Designing an antibody Fv against a DUF982 protein

Our target was a DUF982 domain-containing protein from Hyphomicrobiales, possibly a single domain of it. The site was a largely helical surface with adjoining loops, mixing nonpolar and charged side chains.

Target sequence: MRDSWETPVKVMFNGDTRDSASTMDAADCVFSCCPEESGPVYDTAMRCFAEVFDERQSPTKARDAFVELIESSPSIEIVATR

Starting antibody: VH: QVQLQESGPGLVAPSQSLSITCTVSGFSLTDAEINWVRQPPGKGLEWLGMILGPEAIAYNSALKSRLSISKDNSKSQVFLKMNSLHTDDTARYYCARTTQGGLAYWGQGTTLTVSS VL: DIVLTQSPASLSASVGETVTITCRASGNIYDELAWYQQKQGKSPQLLVYYADNLADGVPSRFSGSGSGTQYSLKINSLQPEDFGSYYCQHANLPRSTFGGGTKLEIK

Co-folded model of the target and the binder:
């Protein structure tokens, strides 16, 4: 399964924007921007990322989990999902 | 063939710093998750941290202030640094690669003795 | 962080017996549980991943089970080469933990 999203997710954290176009990009984003995050949405995203890395999950599912996590986080904003 | 090999200083004085290198072969380090694990003599395994991507790095919460993990993909090397060493840090230090939800590949480990 | 409580700490059994080692997590770990065997002087070896999947080359007399917070490793028809130490691990992102270990001695 190729780890690449057709539509990147652009977020803003501390005035800086960054694009995530893969599950690896999303993991980098979450680890750097949400190091202390917890809860069901976070846990689901982490499991989903791990499953993609093990080739047991679609990258599209990881993108959906990442978007849901960012939308639930008070410190990060989605700027664009296209 | 997947291989990992640790190399380090062997003996270090208290309060000094440790630097251990994990050299890998048989796979690309770019997308791999590499973990550091230690084992004091006669005791159990203790997870120290992991590196997956440029910013996807995590540490054992109790040791976080003293640890730093980095890698050089072009050299196929992962680095563990630990500051402010104590005699309690005496242990065998392993690097290991995650596959299929577990640490499927381990190095042979390198022993660090912290003694004055 | 998740704490894994492994029991028993040590266990003696005879060749041919069946033994079970348990690992309890302080919270739900969603089957993200691995088991390792470590023989004296050697690196650990992966036995089980995702709670109940045998790693390649592991004999079928080993099996993992459990869900939620309770997990077990079972060794059927114990062989002389099975003695050593066994560890469970919560294999997850971002942080991982190991259980305290179980030393299995053959009578």

All structures and binding effects here were computed, not measured. Residues are numbered sequentially along each chain, and each design was made from the best one so far, which I will call the parent.

1. We began with heavy-chain Ala56Thr and light-chain Tyr30Trp. Ala56, in CDR-H2, lay against target Ala27, Asp28 and Phe31, with a backbone hydrogen bond to Asp28. Tyr30, in CDR-L1, rested on target Arg47. The pair appeared to impair predicted binding severely. The complex could not be modelled reliably, so no contacts explained the loss.

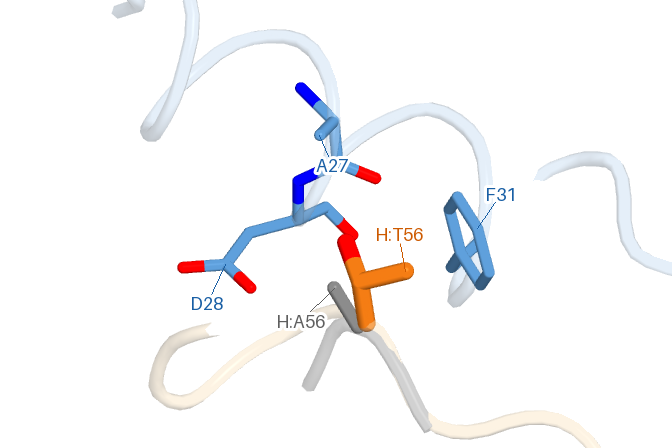
Heavy-chain Ala56Thr is overlaid on the parent's pose, with the old side chain gray, the new one orange, and target Ala27, Asp28 and Phe31 blue. These views use one predicted model apiece and draw its polar contacts as dashes; the description keeps to bonds found in a majority of the models.

2. Next came heavy-chain Leu52Tyr and Ala58Glu, both in CDR-H2. Leu52 sat against target Met24 and Phe53, while Ala58 grazed target Phe31. Computed against the parent, the outcome was negative for binding. No dependable pose emerged, but a bulkier ring or a new charge may have suited this nonpolar patch poorly.

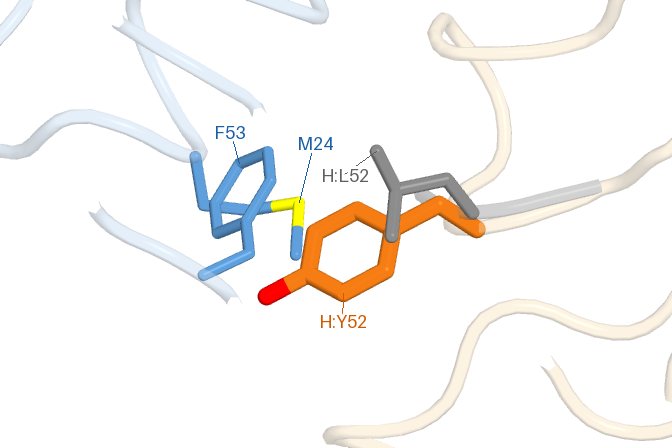
Heavy-chain Leu52Tyr is overlaid on the parent's pose beside target Met24 and Phe53.

3. This design combined light-chain Tyr30Phe and Pro94Ser. Tyr30 touched target Arg47, and Pro94, in CDR-L3, met target Phe31 and Tyr42. The predicted interaction suffered badly. The antibody's placement was uncertain, though a polar serine was plausibly a poor partner for those aromatic rings.

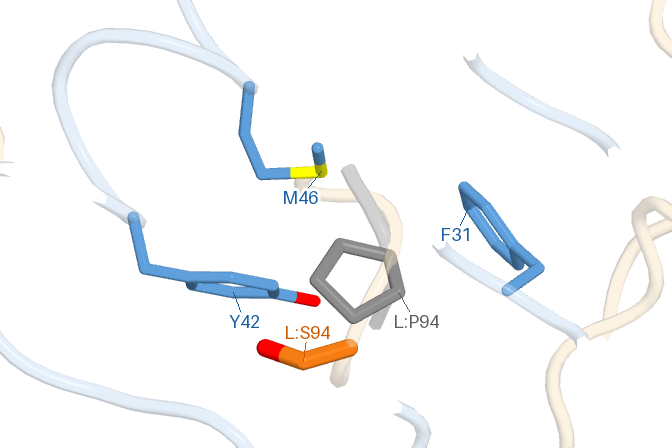
Light-chain Pro94Ser is overlaid on the parent's pose near target Phe31, Tyr42 and Met46.

4. Heavy-chain Glu33Arg came with light-chain Tyr30Trp. Glu33, in CDR-H1, had no consistent partner, and Tyr30 lay on target Arg47. These replacements appeared to improve predicted binding greatly, and both were carried forward. Arg33 touched target Phe53 and formed a salt bridge with target Asp54, while Trp30 stayed on Arg47. Nearby, light-chain Tyr50 gained packing against Asp54 but lost its hydrogen bond to target Arg56. Reversing the charge near an acidic residue probably helped, although the tryptophan's share could not be separated.

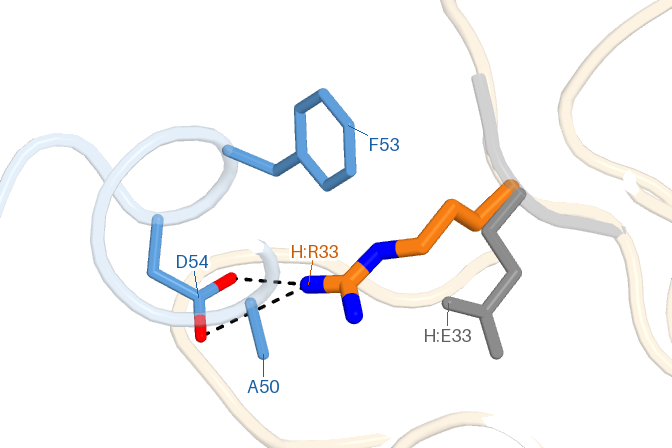
Heavy-chain Glu33Arg is shown with target Ala50, Phe53 and Asp54.

5. The new parent received heavy-chain Gly101Ala and light-chain Pro94Leu. Gly101, in CDR-H3, hydrogen-bonded through its backbone to target Asp54, and Pro94 nestled against target Phe31, Tyr42 and Met46. The computed comparison was negative for binding. Ala101 kept the backbone bond, but Leu94 reached only Tyr42, suggesting that leucine was too large to settle where proline had.

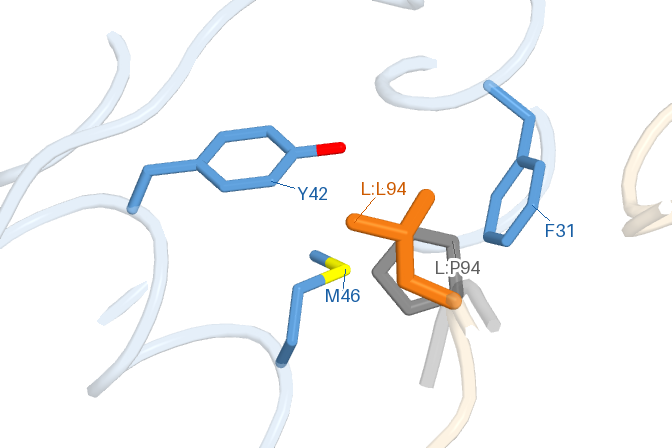
Light-chain Pro94Leu is shown with target Phe31, Tyr42 and Met46.

6. Here the replacements were light-chain Glu32Trp and Arg95Val. Glu32, in CDR-L1, touched target Arg47 and sat near the like-charged target Glu51. Arg95, in CDR-L3, had no lasting contact. The modelled interaction suffered heavily. Trp32 spread over target Arg47, Ala50 and Glu51, and Val95 found no partner. Elsewhere, heavy-chain framework residue Lys64 lost its salt bridge to target Glu36, and light-chain Tyr50 its packing against target Asp54. Perhaps a shift across the interface outweighed any relief from repulsion.

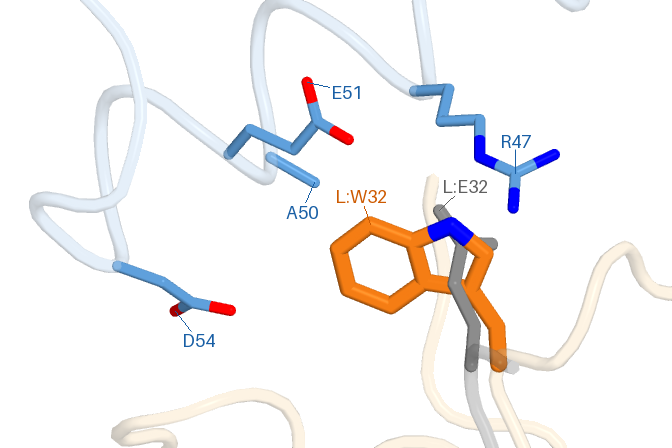
Light-chain Glu32Trp is shown with target Arg47, Ala50, Glu51 and Asp54.

7. Heavy-chain Leu52Asn and Ala58Asn changed the leucine lying on target Met24 and Phe53 and the alanine at the edge of target Phe31. They appeared to impair predicted binding sharply. There was no trustworthy pose, but polar amides are costly to bury against nonpolar groups, which may have been the difficulty.

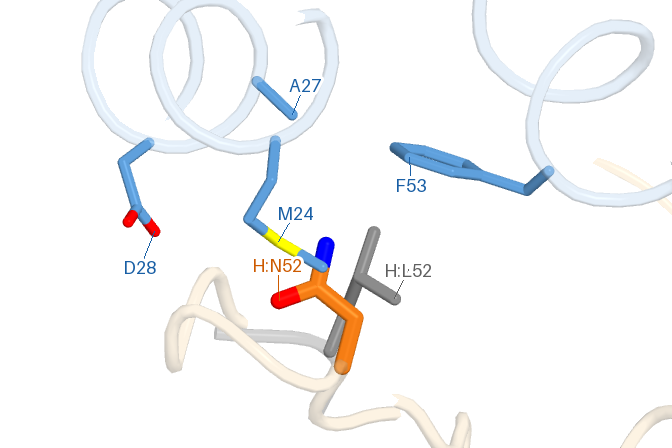
Heavy-chain Leu52Asn is overlaid on the parent's pose near target Met24, Ala27, Asp28 and Phe53.

8. Then came heavy-chain Thr30Asp and Ala58Val. Thr30, in CDR-H1, only brushed target Met24, as Ala58 did target Phe31. Computed against the parent, the outcome was essentially flat for binding, and neither replacement was kept. Asp30 made no regular contact, while Val58 leaned on Phe31. That packing was presumably worth little or was offset by the aspartate.

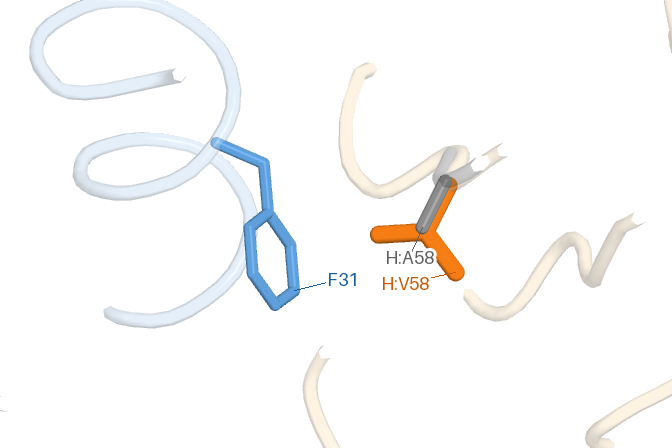
Heavy-chain Ala58Val is shown with target Phe31.

9. This design paired heavy-chain Leu52Met with Gly101His. Leu52 contacted target Met24 and Phe53, and Gly101's backbone bonded to target Asp54. The predicted interaction suffered. Met52 kept those nonpolar contacts and added target Phe31, but His101 lost the backbone bond, and heavy-chain Ala56 left target Ala27. Those losses may have outweighed the extra packing.

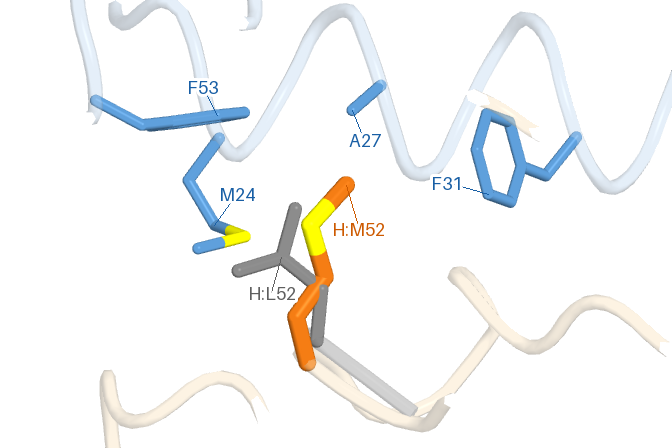
Heavy-chain Leu52Met is shown with target Met24, Ala27, Phe31 and Phe53.

10. Heavy-chain Glu55His and Ala56Thr altered neighbours in CDR-H2. Glu55 formed a salt bridge with target Arg18 and both touched and hydrogen-bonded to target Asp28 and Ser32. Ala56 met target Ala27, Asp28 and Phe31. The pair appeared to improve predicted binding, and this design became the parent. His55 gave up Arg18 and Ser32 but added a side-chain hydrogen bond to Asp28, while Thr56 bonded to Asp28's backbone and rested on Phe31. Removing a negative charge beside Asp28 may have helped. Ala56Thr had also been in the first design, so its effect may have depended on its surroundings.

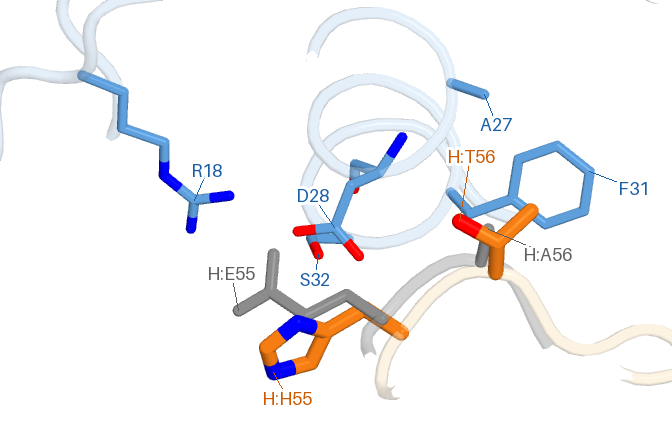
Heavy-chain Glu55His and Ala56Thr are shown with target Arg18, Ala27, Asp28, Phe31 and Ser32.

11. Next were heavy-chain Thr56Leu and light-chain Trp30Phe. Thr56 engaged target Phe31 and the backbone of target Asp28, while Trp30 covered target Arg47. The computed outcome was negative for binding. Leu56 touched target Ala27 and Phe31 without the hydrogen bond, and Phe30 remained on Arg47. The missing hydroxyl, the smaller ring, or both could have been responsible.

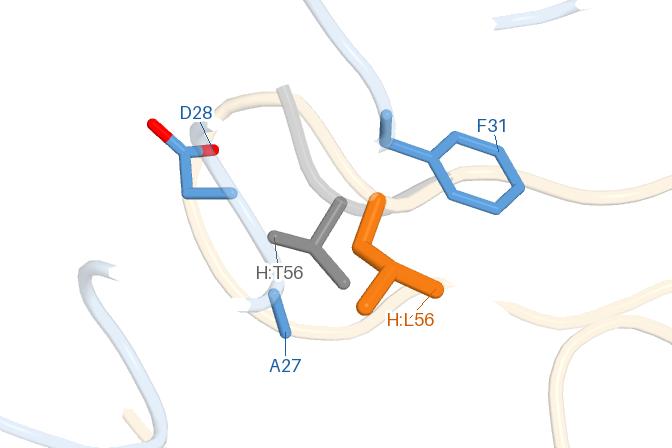
Heavy-chain Thr56Leu is shown with target Ala27, Asp28 and Phe31.

12. Heavy-chain Thr98Asn accompanied light-chain Leu93Val. Thr98, in CDR-H3, skimmed target Asp54, whereas Leu93, in CDR-L3, sat among target Met46, Phe49, Ala50 and Phe53. The modelled interaction suffered greatly. No reliable pose was found, but the shorter valine probably could not fill that hydrophobic patch.

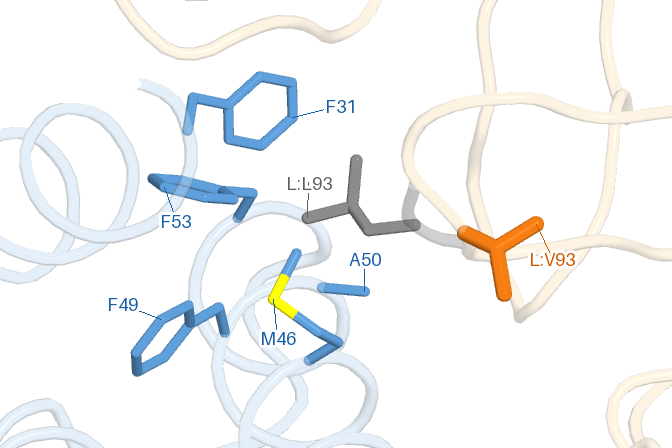
Light-chain Leu93Val is overlaid on the parent's pose among target Phe31, Met46, Phe49, Ala50 and Phe53.

13. This design joined heavy-chain Gly101Ala with light-chain Tyr50Arg. Gly101's backbone and Tyr50, in CDR-L2, both hydrogen-bonded to target Asp54, and the tyrosine also lay against Asp54 and target Arg56. The replacements appeared to impair predicted binding. Ala101 retained its bond, but Arg50 lost Asp54 and brought positive charge close to Arg56, a likely source of repulsion.

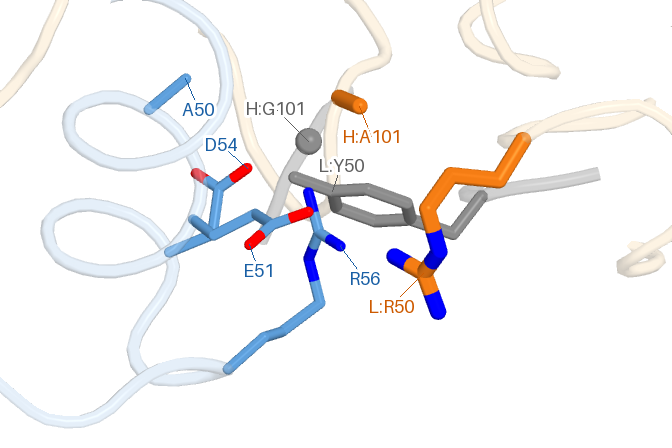
Light-chain Tyr50Arg and heavy-chain Gly101Ala are shown with target Ala50, Glu51, Asp54 and Arg56.

14. Heavy-chain His55Phe came with light-chain Pro94Ala. His55 touched and hydrogen-bonded to target Asp28, and Pro94 contacted target Phe31, Tyr42 and Met46. Computed against the parent, the outcome was positive for binding, and both were kept. Phe55 lay across target Asp28 and Ser32, while heavy-chain Thr56 gained a hydrogen bond to Asp28's side chain. Ala94 retained Tyr42 and Met46. Light-chain Asn92 now reached Met46, and light-chain Leu93 traded target Ala50 for Phe31, which heavy-chain Met50 no longer touched. Either replacement may have let the loops settle more favourably.

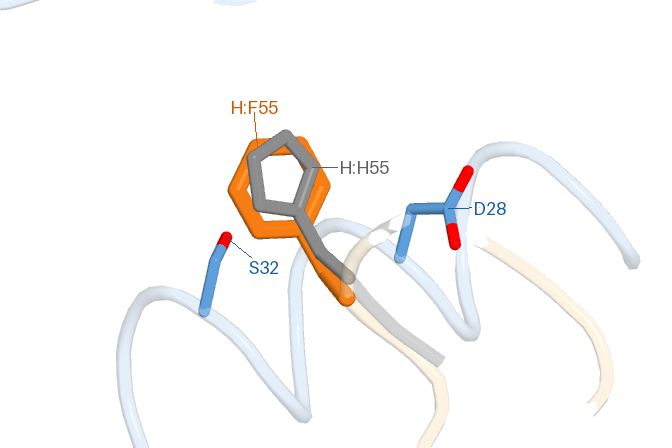
Heavy-chain His55Phe is shown with target Asp28 and Ser32.

15. That parent received heavy-chain Asp31Gly and Ala58Pro. Asp31, in CDR-H1, rested on target Met24, and Ala58 scarcely reached target Phe31. The predicted interaction suffered severely. Without a credible pose, we could only infer that glycine removed a contact or that proline distorted the CDR-H2 backbone.

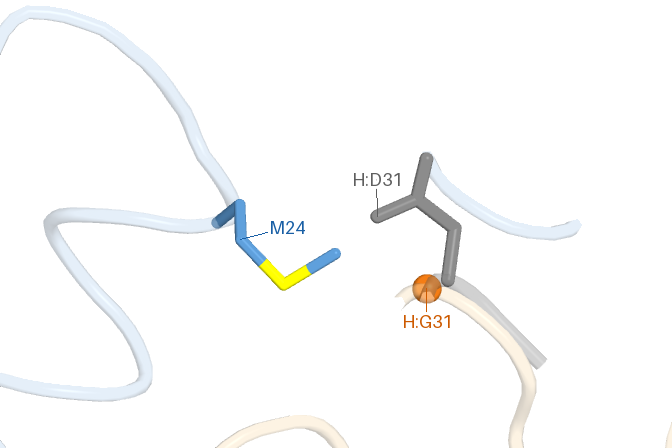
Heavy-chain Asp31Gly is overlaid on the parent's pose beside target Met24.

The best design was the fourteenth, predicted to bind far better than the start. Relative to that start, it carried heavy-chain Glu33Arg, Glu55Phe and Ala56Thr, with light-chain Tyr30Trp and Pro94Ala.

Final antibody: VH: QVQLQESGPGLVAPSQSLSITCTVSGFSLTDARINWVRQPPGKGLEWLGMILGPFTIAYNSALKSRLSISKDNSKSQVFLKMNSLHTDDTARYYCARTTQGGLAYWGQGTTLTVSS VL: DIVLTQSPASLSASVGETVTITCRASGNIWDELAWYQQKQGKSPQLLVYYADNLADGVPSRFSGSGSGTQYSLKINSLQPEDFGSYYCQHANLARSTFGGGTKLEIK

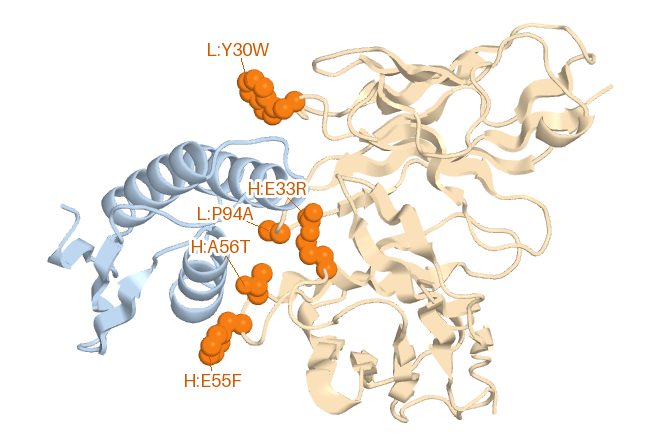
The final complex is shown with the target pale blue, the antibody pale orange, and side chains differing from the start as orange spheres.

So what did this target want? Because replacements came in pairs, single-position preferences remain inferences. The predictions favoured well-fitted nonpolar side chains at the centre: heavy-chain Leu52 on target Met24 and Phe53, light-chain Leu93 among target Phe31, Met46, Phe49 and Phe53, and a small light-chain Ala94 beside target Tyr42.

Around that centre, they favoured meeting target Asp54 with a positive heavy-chain Arg33 and with hydrogen bonds from light-chain Tyr50 and the backbone of heavy-chain Gly101. Near target Asp28, they preferred an uncharged ring at heavy-chain 55 together with threonine's hydroxyl at 56. The best design also kept light-chain Trp30 on target Arg47, heavy-chain Asp31 on target Met24, and salt bridges from heavy-chain Lys64 to target Glu36 and from light-chain Arg95 to target Asp43.

The predictions went against designs that replaced either central leucine or heavy-chain Gly101, put serine or leucine at light-chain 94, paired a bulky light-chain 32 with the loss of Arg95, or placed positive charge beside target Arg56.